Engineer: What is the target, and where does the binder sit?

Analyst: It is a phage tail assembly protein from Pseudomonadota, possibly just one domain. The binder, a nanobody, is modelled against a mostly helical surface. Every structure and effect on binding here is a computational prediction, not a measurement.

Engineer: The target sequence is: MTKTSIRKFMPKKNVIETSIEGFYIRALSIAESKAIAKAHSSLTKKDLASEKVSQDLTMKLFALACDATGESFEEFETFESIESLSVEEFNAFANAIKDALVPGSADKKN

The starting nanobody, numbered sequentially rather than by an antibody scheme, is: EVQLVESGGGVVQPGGSLRLSCVASRIGFRSPLMAWYRQTPGNQRDWLATITFLGTTYYADSVKGRFTVSRDNAKNTVYLQMNSLRPEDTALYYCRDPQRGYWGQGTLVTVSS

Here is the predicted structure of the unmutated complex.
């Protein structure tokens, strides 16, 4: 007897729209959400000064990004390719990812 | 080359407040970790506070409860709200981007009666 999956109750790809057309994030499991929160909340004093730790946090953020089919973007595969973005591009994509992670937090500082 | 520009320093009486700003002046880039430091003459720069891109904050014990770091990613700006200032807070204040190794030029805070 074959078990069935709850995935049939998800009629669309497991992606979340961002404010940028064609730019999505993966819908996070509870485990994934906890891992992101932990990566930001468990830094030691040495980590806070570390270029590598900062780069790893950038990579983890951009790794959430995907297209409507759930496919990742080639431009976000390496820190070097992310760093080649213009400042406007970097900020637009990073903010779009952050805002999709925490709905309703956009413009809270206006 | 990215330049960080601190502003908001000045002269204030003990118990007063100031808000410092740090803006990326050339390309507006913001790293996931932005930090504030301060320096008195003849001493090394002391770490004060760090904020991550997602808003998680860390503080040195000497300023915890009195200083608040925040950021506005849309404006490429990091802030340091300093309350209950003391004469020992007199220093040149810097922001730093540890991902790219950049320092700002500093803004002077003087706390005196």
């Amino acid at each position: 007897m074959t078990k069935t999956s709850i995935r049939k109750f998800m009629p669309k790809k497991n992606v979340i729209e961002t404010s940028i057309e064609g730019f999505y994030i993966r819908a996070l499991s509870i485990a994934e959400s906890k891992a992101i929160a932990k990566a930001h909340s468990s830094l030691t004093k040495k980590d806070l000064a570390s270029e590598k730790v900062s780069q790893d946090l950038t990579m983890k953020l951009f790794a959430l990004a995907c297209d409507a089919t759930g496919e990742s973007f080639e431009e976000f595969e390496t820190f070097e390719s992310i760093e080649s973005l213009s400042v406007e591009e970097f900020n637009a994509f990073a903010n779009a990812i952050k805002d999709a992670l925490v709905p309703g937090s956009a413009d809270k500082k206006n | 080359e990215v330049q960080l520009v601190e502003s908001g320093g000045g002269v204030v009486q003990p118990g007063g407040s100031l808000r410092l700003s740090c803006v990326a002046s050339r390309i507006g880039f913001r790293s996931p970790l932005m930090a504030w430091y301060r320096q008195t003459p003849g001493n090394q720069r002391d770490w004060l506070a760090t904020i991550t891109f997602l808003g998680t904050t860390y503080y040195a014990d000497s300023v915890k409860g009195r200083f608040t770091v925040s950021r506005d990613n849309a404006k490429n700006t990091v802030y340091l709200q300093m309350n209950s200032l003391r004469p020992e807070d007199t220093a040149l204040y810097y922001c730093r981007d540890p991902q790219r190794g950049y320092w700002g030029q500093g803004t002077l805070v003087t706390v005196s009666s």

Take the binder changes T56->S, Y58->R and R100->N. In CDR2, T56 touches target H40 and S41, while Y58 hydrogen-bonds to the target backbone from H40 to L43. In CDR3, R100 forms a salt bridge with target E83. Should this be considered a gain-of-binding variant?

Analyst: No, it is predicted to lose much of its binding, with no reliable placement on the target. Several interactions are disturbed together, so no single change can be blamed.

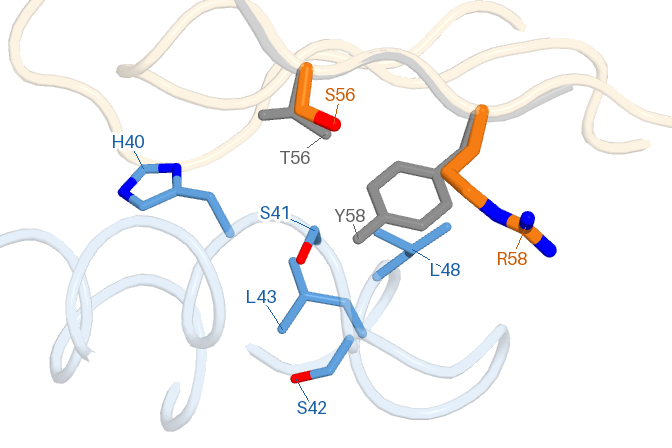
Y58->R and T56->S overlaid on the parent pose near target H40 to L43 and L48, with old side chains gray, new ones orange and target residues blue. In every panel, a dashed line is a polar contact in that particular model; the text follows the consensus of the predictions, so the two can differ.

Engineer: F53 in CDR2 lies against target L61, A94, N95 and K98. Does the F53->Y variant still hold on as well?

Analyst: No, its predicted hold is far weaker and its position uncertain. Tyrosine adds only a hydroxyl, which suggests this partly hydrophobic spot lacks room or a partner for it.

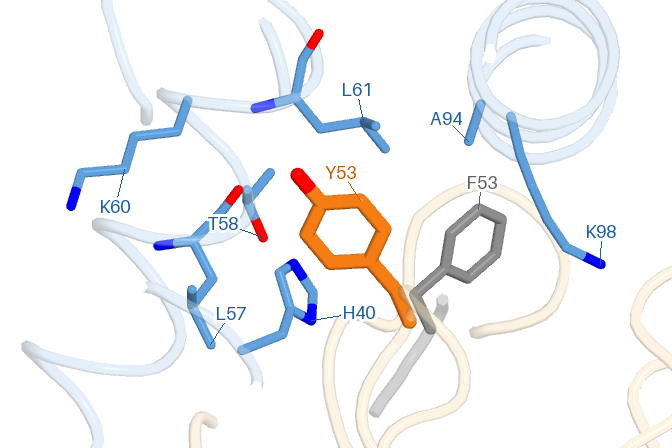
F53->Y overlaid near target L61, A94 and K98.

Engineer: P32 in CDR1 touches target L57 and T58, T52 hydrogen-bonds to target H40, and L54 contacts target H40 and K98. Do P32->R, T52->I and L54->N render the binder less effective?

Analyst: Yes, far less in the prediction, which finds no dependable arrangement. Isoleucine lacks threonine's hydroxyl, and two nonpolar contacts turn polar or charged; any of these could contribute.

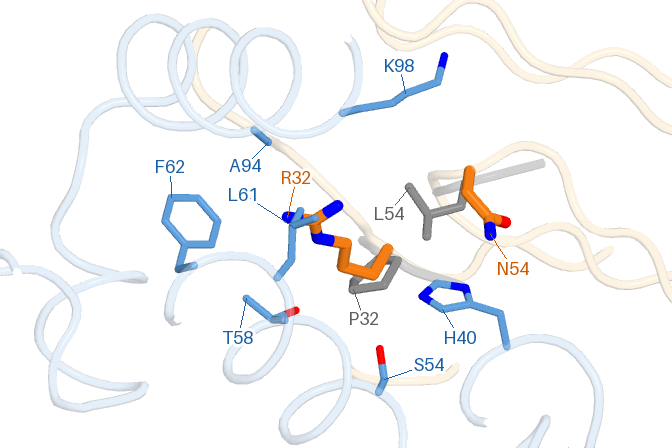
P32->R and L54->N overlaid near target H40, T58 and K98.

Engineer: Assess whether G28->S, L33->R and L54->F damage binding. G28 grazes target V87 and N91, L33 rests against target L48, S54 and L57, and L54 meets target H40 and K98.

Analyst: They do; predicted binding suffers badly, and the pose is unresolved. A charge between the target's leucines is a plausible cost, though it isn't isolated.

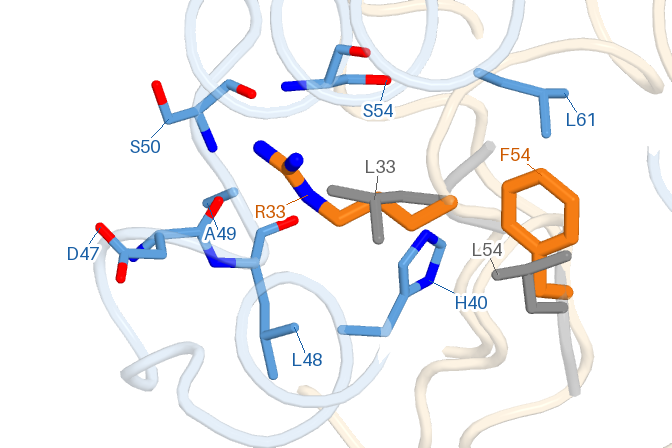
L54->F and L33->R overlaid near target H40, L48 and S54.

Engineer: Is the interaction likely to be reinforced by L33->Y alone, at that CDR1 contact with target L48, S54 and L57?

Analyst: No, it is likely undermined severely, with no trustworthy pose. Considering arginine too, I infer a space that suits leucine better than longer, more polar side chains.

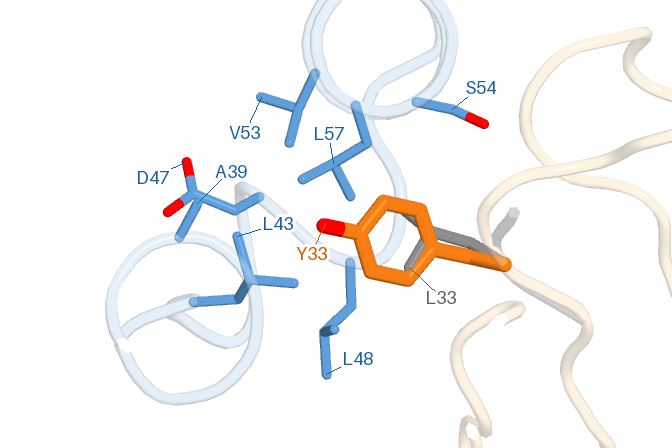
L33->Y overlaid near target L48, S54 and L57.

Engineer: Tell me whether F29->N, F53->I and L54->Y leave binding better or worse. F29 touches target F90, while F53 and L54 flank target K98.

Analyst: Much worse, by prediction, and the binder's position is unclear. Removing the rings at 29 and 53 may cost hydrophobic contact, while tyrosine at 54 may crowd the site.

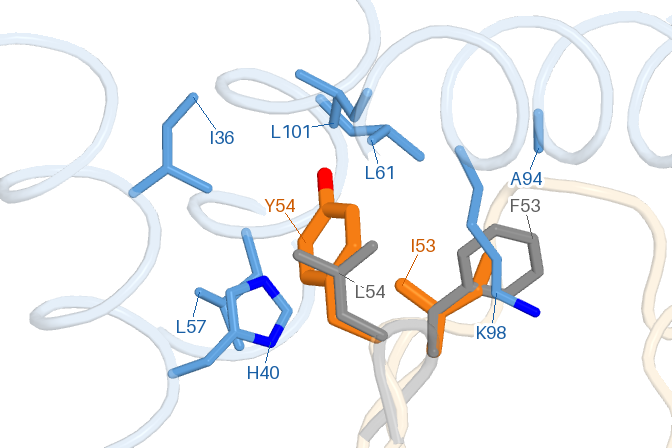
L54->Y and F53->I overlaid near target H40, L61 and K98.

Engineer: Should G28->H, Y58->V and P98->N together be considered a gain-of-binding variant? G28 skims target V87 and N91, Y58 bonds to the target backbone, and P98 in CDR3 touches target A49.

Analyst: No, a large loss is predicted, without a credible pose. Valine cannot supply tyrosine's reach or hydrogen bonds, though the other changes may matter too.

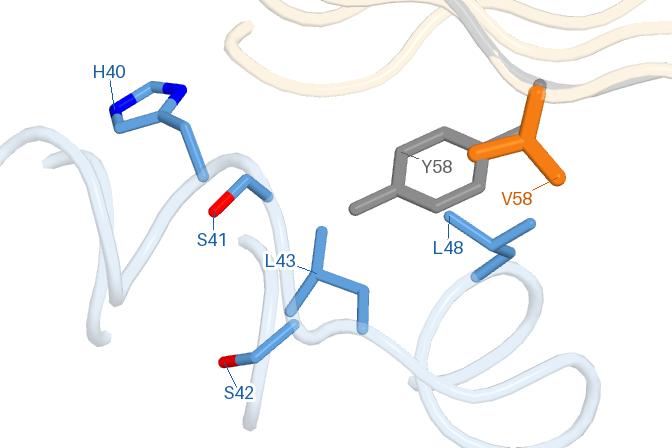
Y58->V overlaid near target H40 to L43 and L48.

Engineer: F29 contacts target F90, R30 brushes target F90 and N91, and G55 has no steady partner. With F29->Y, R30->L and G55->E, does the binder still hold on as well?

Analyst: Yes, and the predicted hold is better, so this becomes the parent sequence. Y29 reaches target V87, F90 and N91, L30 only brushes F90, and E55 forms a salt bridge with target K98. Broader ring contact and charge pairing could both help, but their shares are unknown.

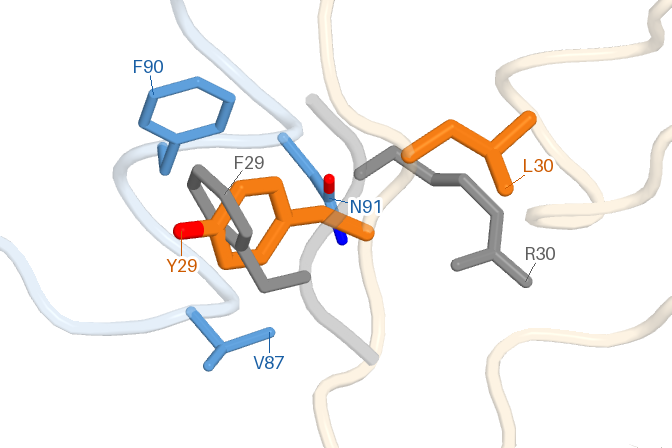
F29->Y and R30->L beside target V87, F90 and N91.

Engineer: Do Y29->F, E55->G and P98->L render this parent less effective? They alter the ring at target V87, F90 and N91, the bridge to target K98 and the contact with target A49.

Analyst: Yes, much less in the prediction, with no settled pose. The salt bridge cannot form, but the starting design had a pose with F29 and G55, so leucine at 98 or the retained L30 may also be involved.

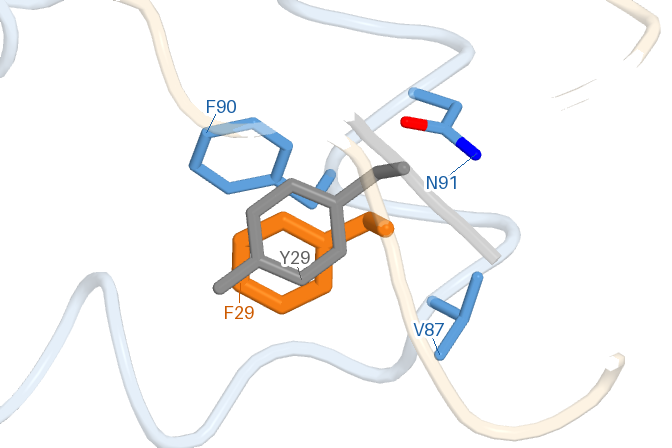
Y29->F beside target V87, F90 and N91.

Engineer: Assess whether P32->Y, E55->L and Y58->R damage binding. P32 touches target L57 and T58, E55 pairs with target K98, and Y58 bonds to the target backbone.

Analyst: They do; predicted binding suffers heavily, and placement is unreliable. Added bulk at 32, the lost charge pair and the missing ring at 58 are all candidate causes.

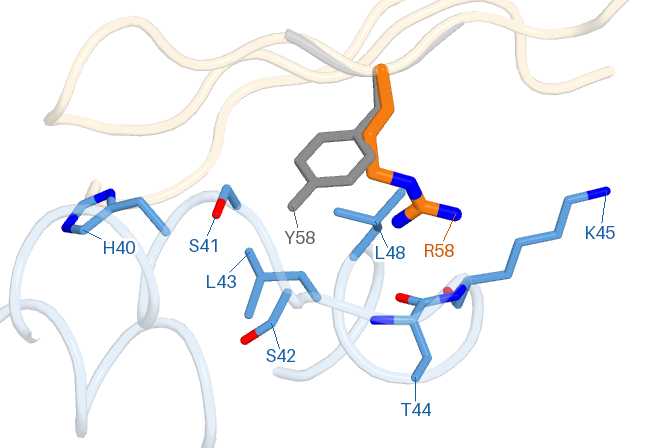
Y58->R overlaid near target H40 to K45 and L48.

Engineer: Is the interaction likely to be reinforced by P32->V alone, where proline meets target L57 and T58?

Analyst: Yes, likely reinforced, and this is the new parent sequence. Valine touches the same residues, so the contacts don't explain the gain. Perhaps removing proline's backbone constraint lets CDR1 settle better without adding much bulk.

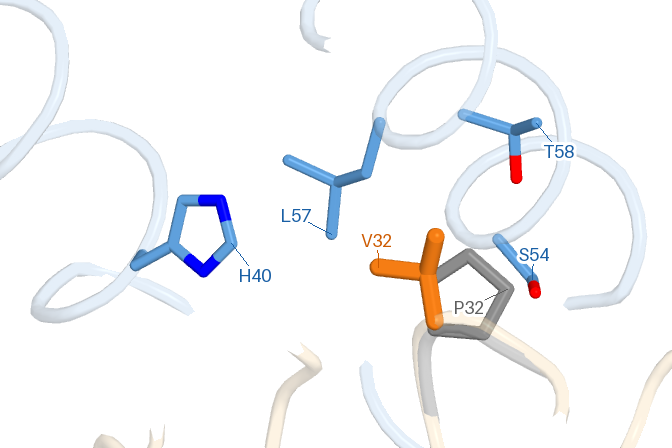
P32->V beside target S54, L57 and T58.

Engineer: Tell me whether Y29->N, S31->D and Y58->L leave binding better or worse. Y29 now touches target V87 and F90, S31 hydrogen-bonds to target S54, and Y58 keeps its backbone bonds.

Analyst: Far worse, as modelled, with the pose in doubt. Two aromatic contacts go and a charge arrives beside target S54, so the cause may be shared.

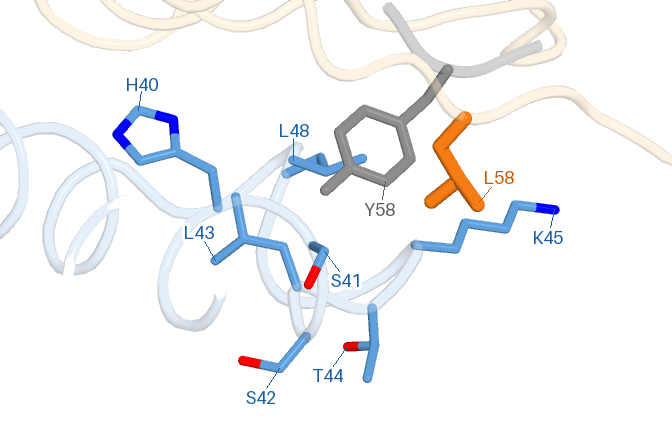
Y58->L beside target H40 to K45 and L48.

Engineer: Should T52->N, L54->S and E55->N be considered a gain-of-binding variant? These CDR2 residues engage target H40 and K98.

Analyst: No, predicted binding drops sharply, and no clear pose emerges. Serine offers little of leucine's nonpolar surface and asparagine cannot form a salt bridge, which may loosen this patch.

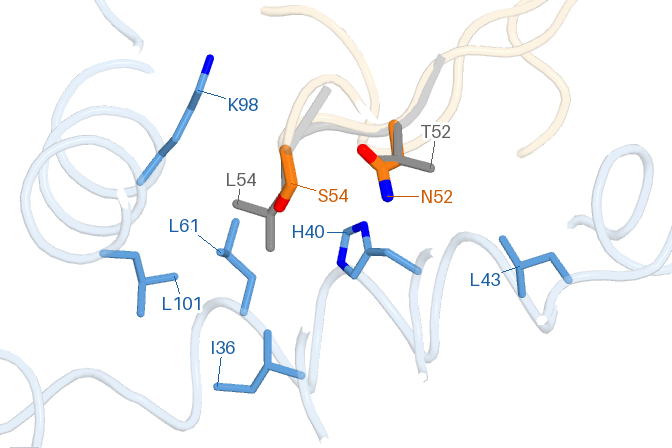
L54->S and T52->N overlaid near target H40, K98 and L101.

Engineer: Y58 bonds to the target backbone from H40 to L43 and leans on target S41, L43 and L48. Does the Y58->F variant still hold on as well?

Analyst: No, it is predicted to hold on less well. The ring keeps its contacts, but the hydrogen bonds vanish. Only the hydroxyl differs, so it probably helps anchor the binder here.

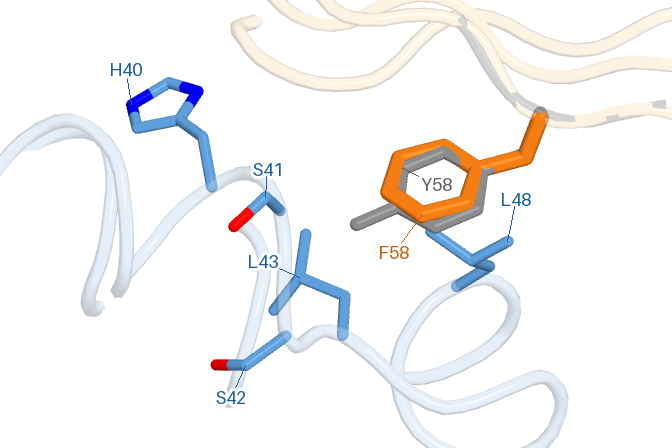
Y58->F beside target H40 to L43 and L48.

Engineer: Do T52->A, T56->F and Y58->L render the binder less effective? All three original residues contact target H40, and T56 also touches target S41.

Analyst: Yes, far less by prediction, with no convincing placement. The hydrogen-bonding groups at 52 and 58 disappear, and a ring at 56 may crowd the target helix.

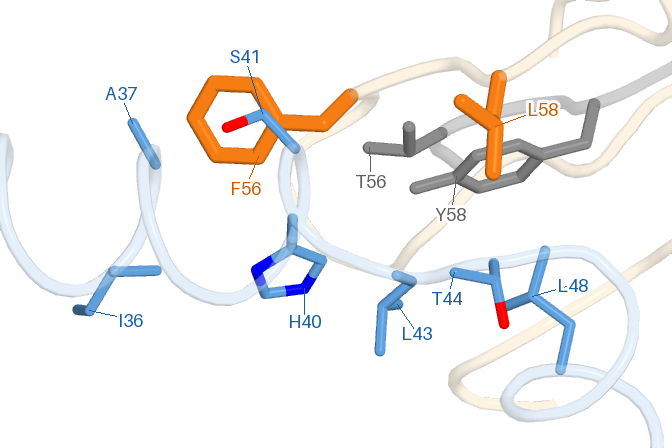
Y58->L and T56->F beside target H40, S41, L43 and L48.

Engineer: Assess whether V32->A, P98->V and Q99->G damage binding. V32 touches target L57 and T58, and P98 target A49. Q99 hydrogen-bonds to target S54 and T58 and contacts target F79.

Analyst: They don't; predicted binding improves, making this the parent sequence. A32 still touches target L57, and V98 meets target A49 and S50. Backbone hydrogen bonds appear from binder A32, L33 and G99 to target S54, and from G99 to target Q55. Smaller side chains may let the loops approach more closely, though no change is isolated.

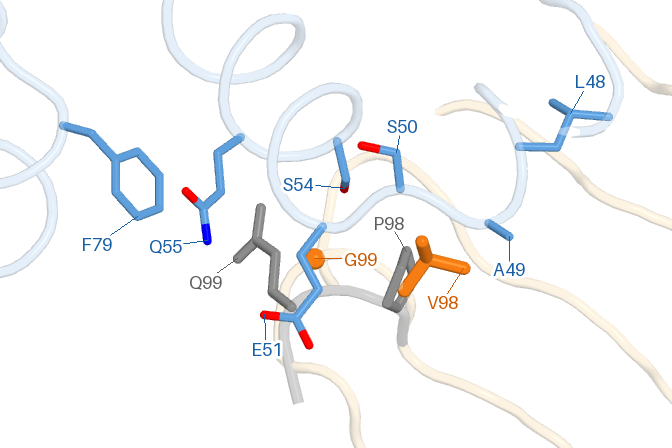
Q99->G and P98->V beside target A49, S50, S54 and Q55.

Engineer: T50 in CDR2 touches target L48. Is the interaction likely to be reinforced by T50->S?

Analyst: No, it is likely left about as is, and the parent sequence stays. Serine keeps the contact, suggesting threonine's methyl contributes little.

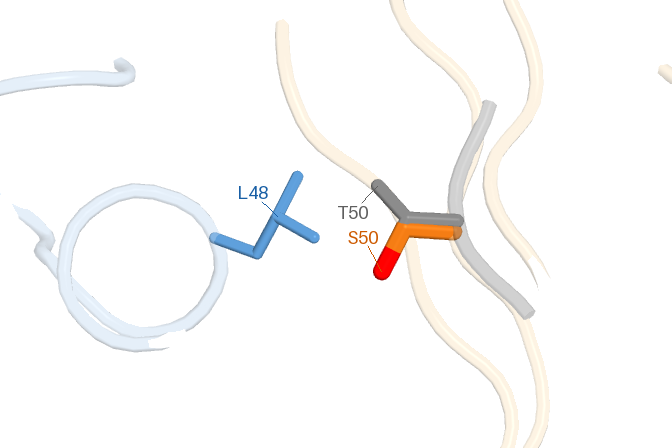
T50->S beside target L48.

Engineer: Which design comes out best overall?

Analyst: The one carrying F29->Y, R30->L, P32->A, G55->E, P98->V and Q99->G. Its predicted binding is far better than the start's, and its interface is modelled with confidence.

Its sequence is: EVQLVESGGGVVQPGGSLRLSCVASRIGYLSALMAWYRQTPGNQRDWLATITFLETTYYADSVKGRFTVSRDNAKNTVYLQMNSLRPEDTALYYCRDVGRGYWGQGTLVTVSS

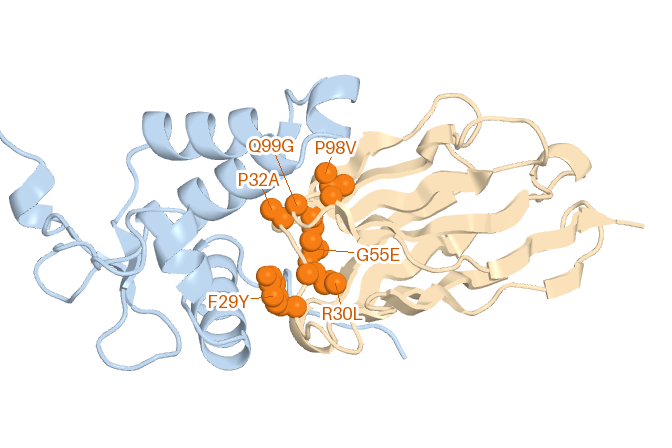
The final complex, with the target pale blue, the binder pale orange and side chains differing from the start as orange spheres.

Engineer: So what does this target want from a binder?

Analyst: The predictions favor tyrosine at binder position 58, bonding to the target backbone from H40 to L43; phenylalanine at 53, against target L61 and A94; and leucine at 33, between target L48 and L57. Single changes support each, and argue against dropping the hydroxyl at 58, adding one at 53 or putting tyrosine at 33. Position 32 favors a small nonpolar residue over proline, while 50 accepts threonine or serine.

With less certainty, because these changed in groups, the predictions favor a ring at 29 beside target F90, glutamate at 55 opposite target K98, valine at 98, and glycine at 99 near target S54. They also favor keeping T52, L54 and T56 around target H40, and avoiding bulky or charged side chains at 32 and 33.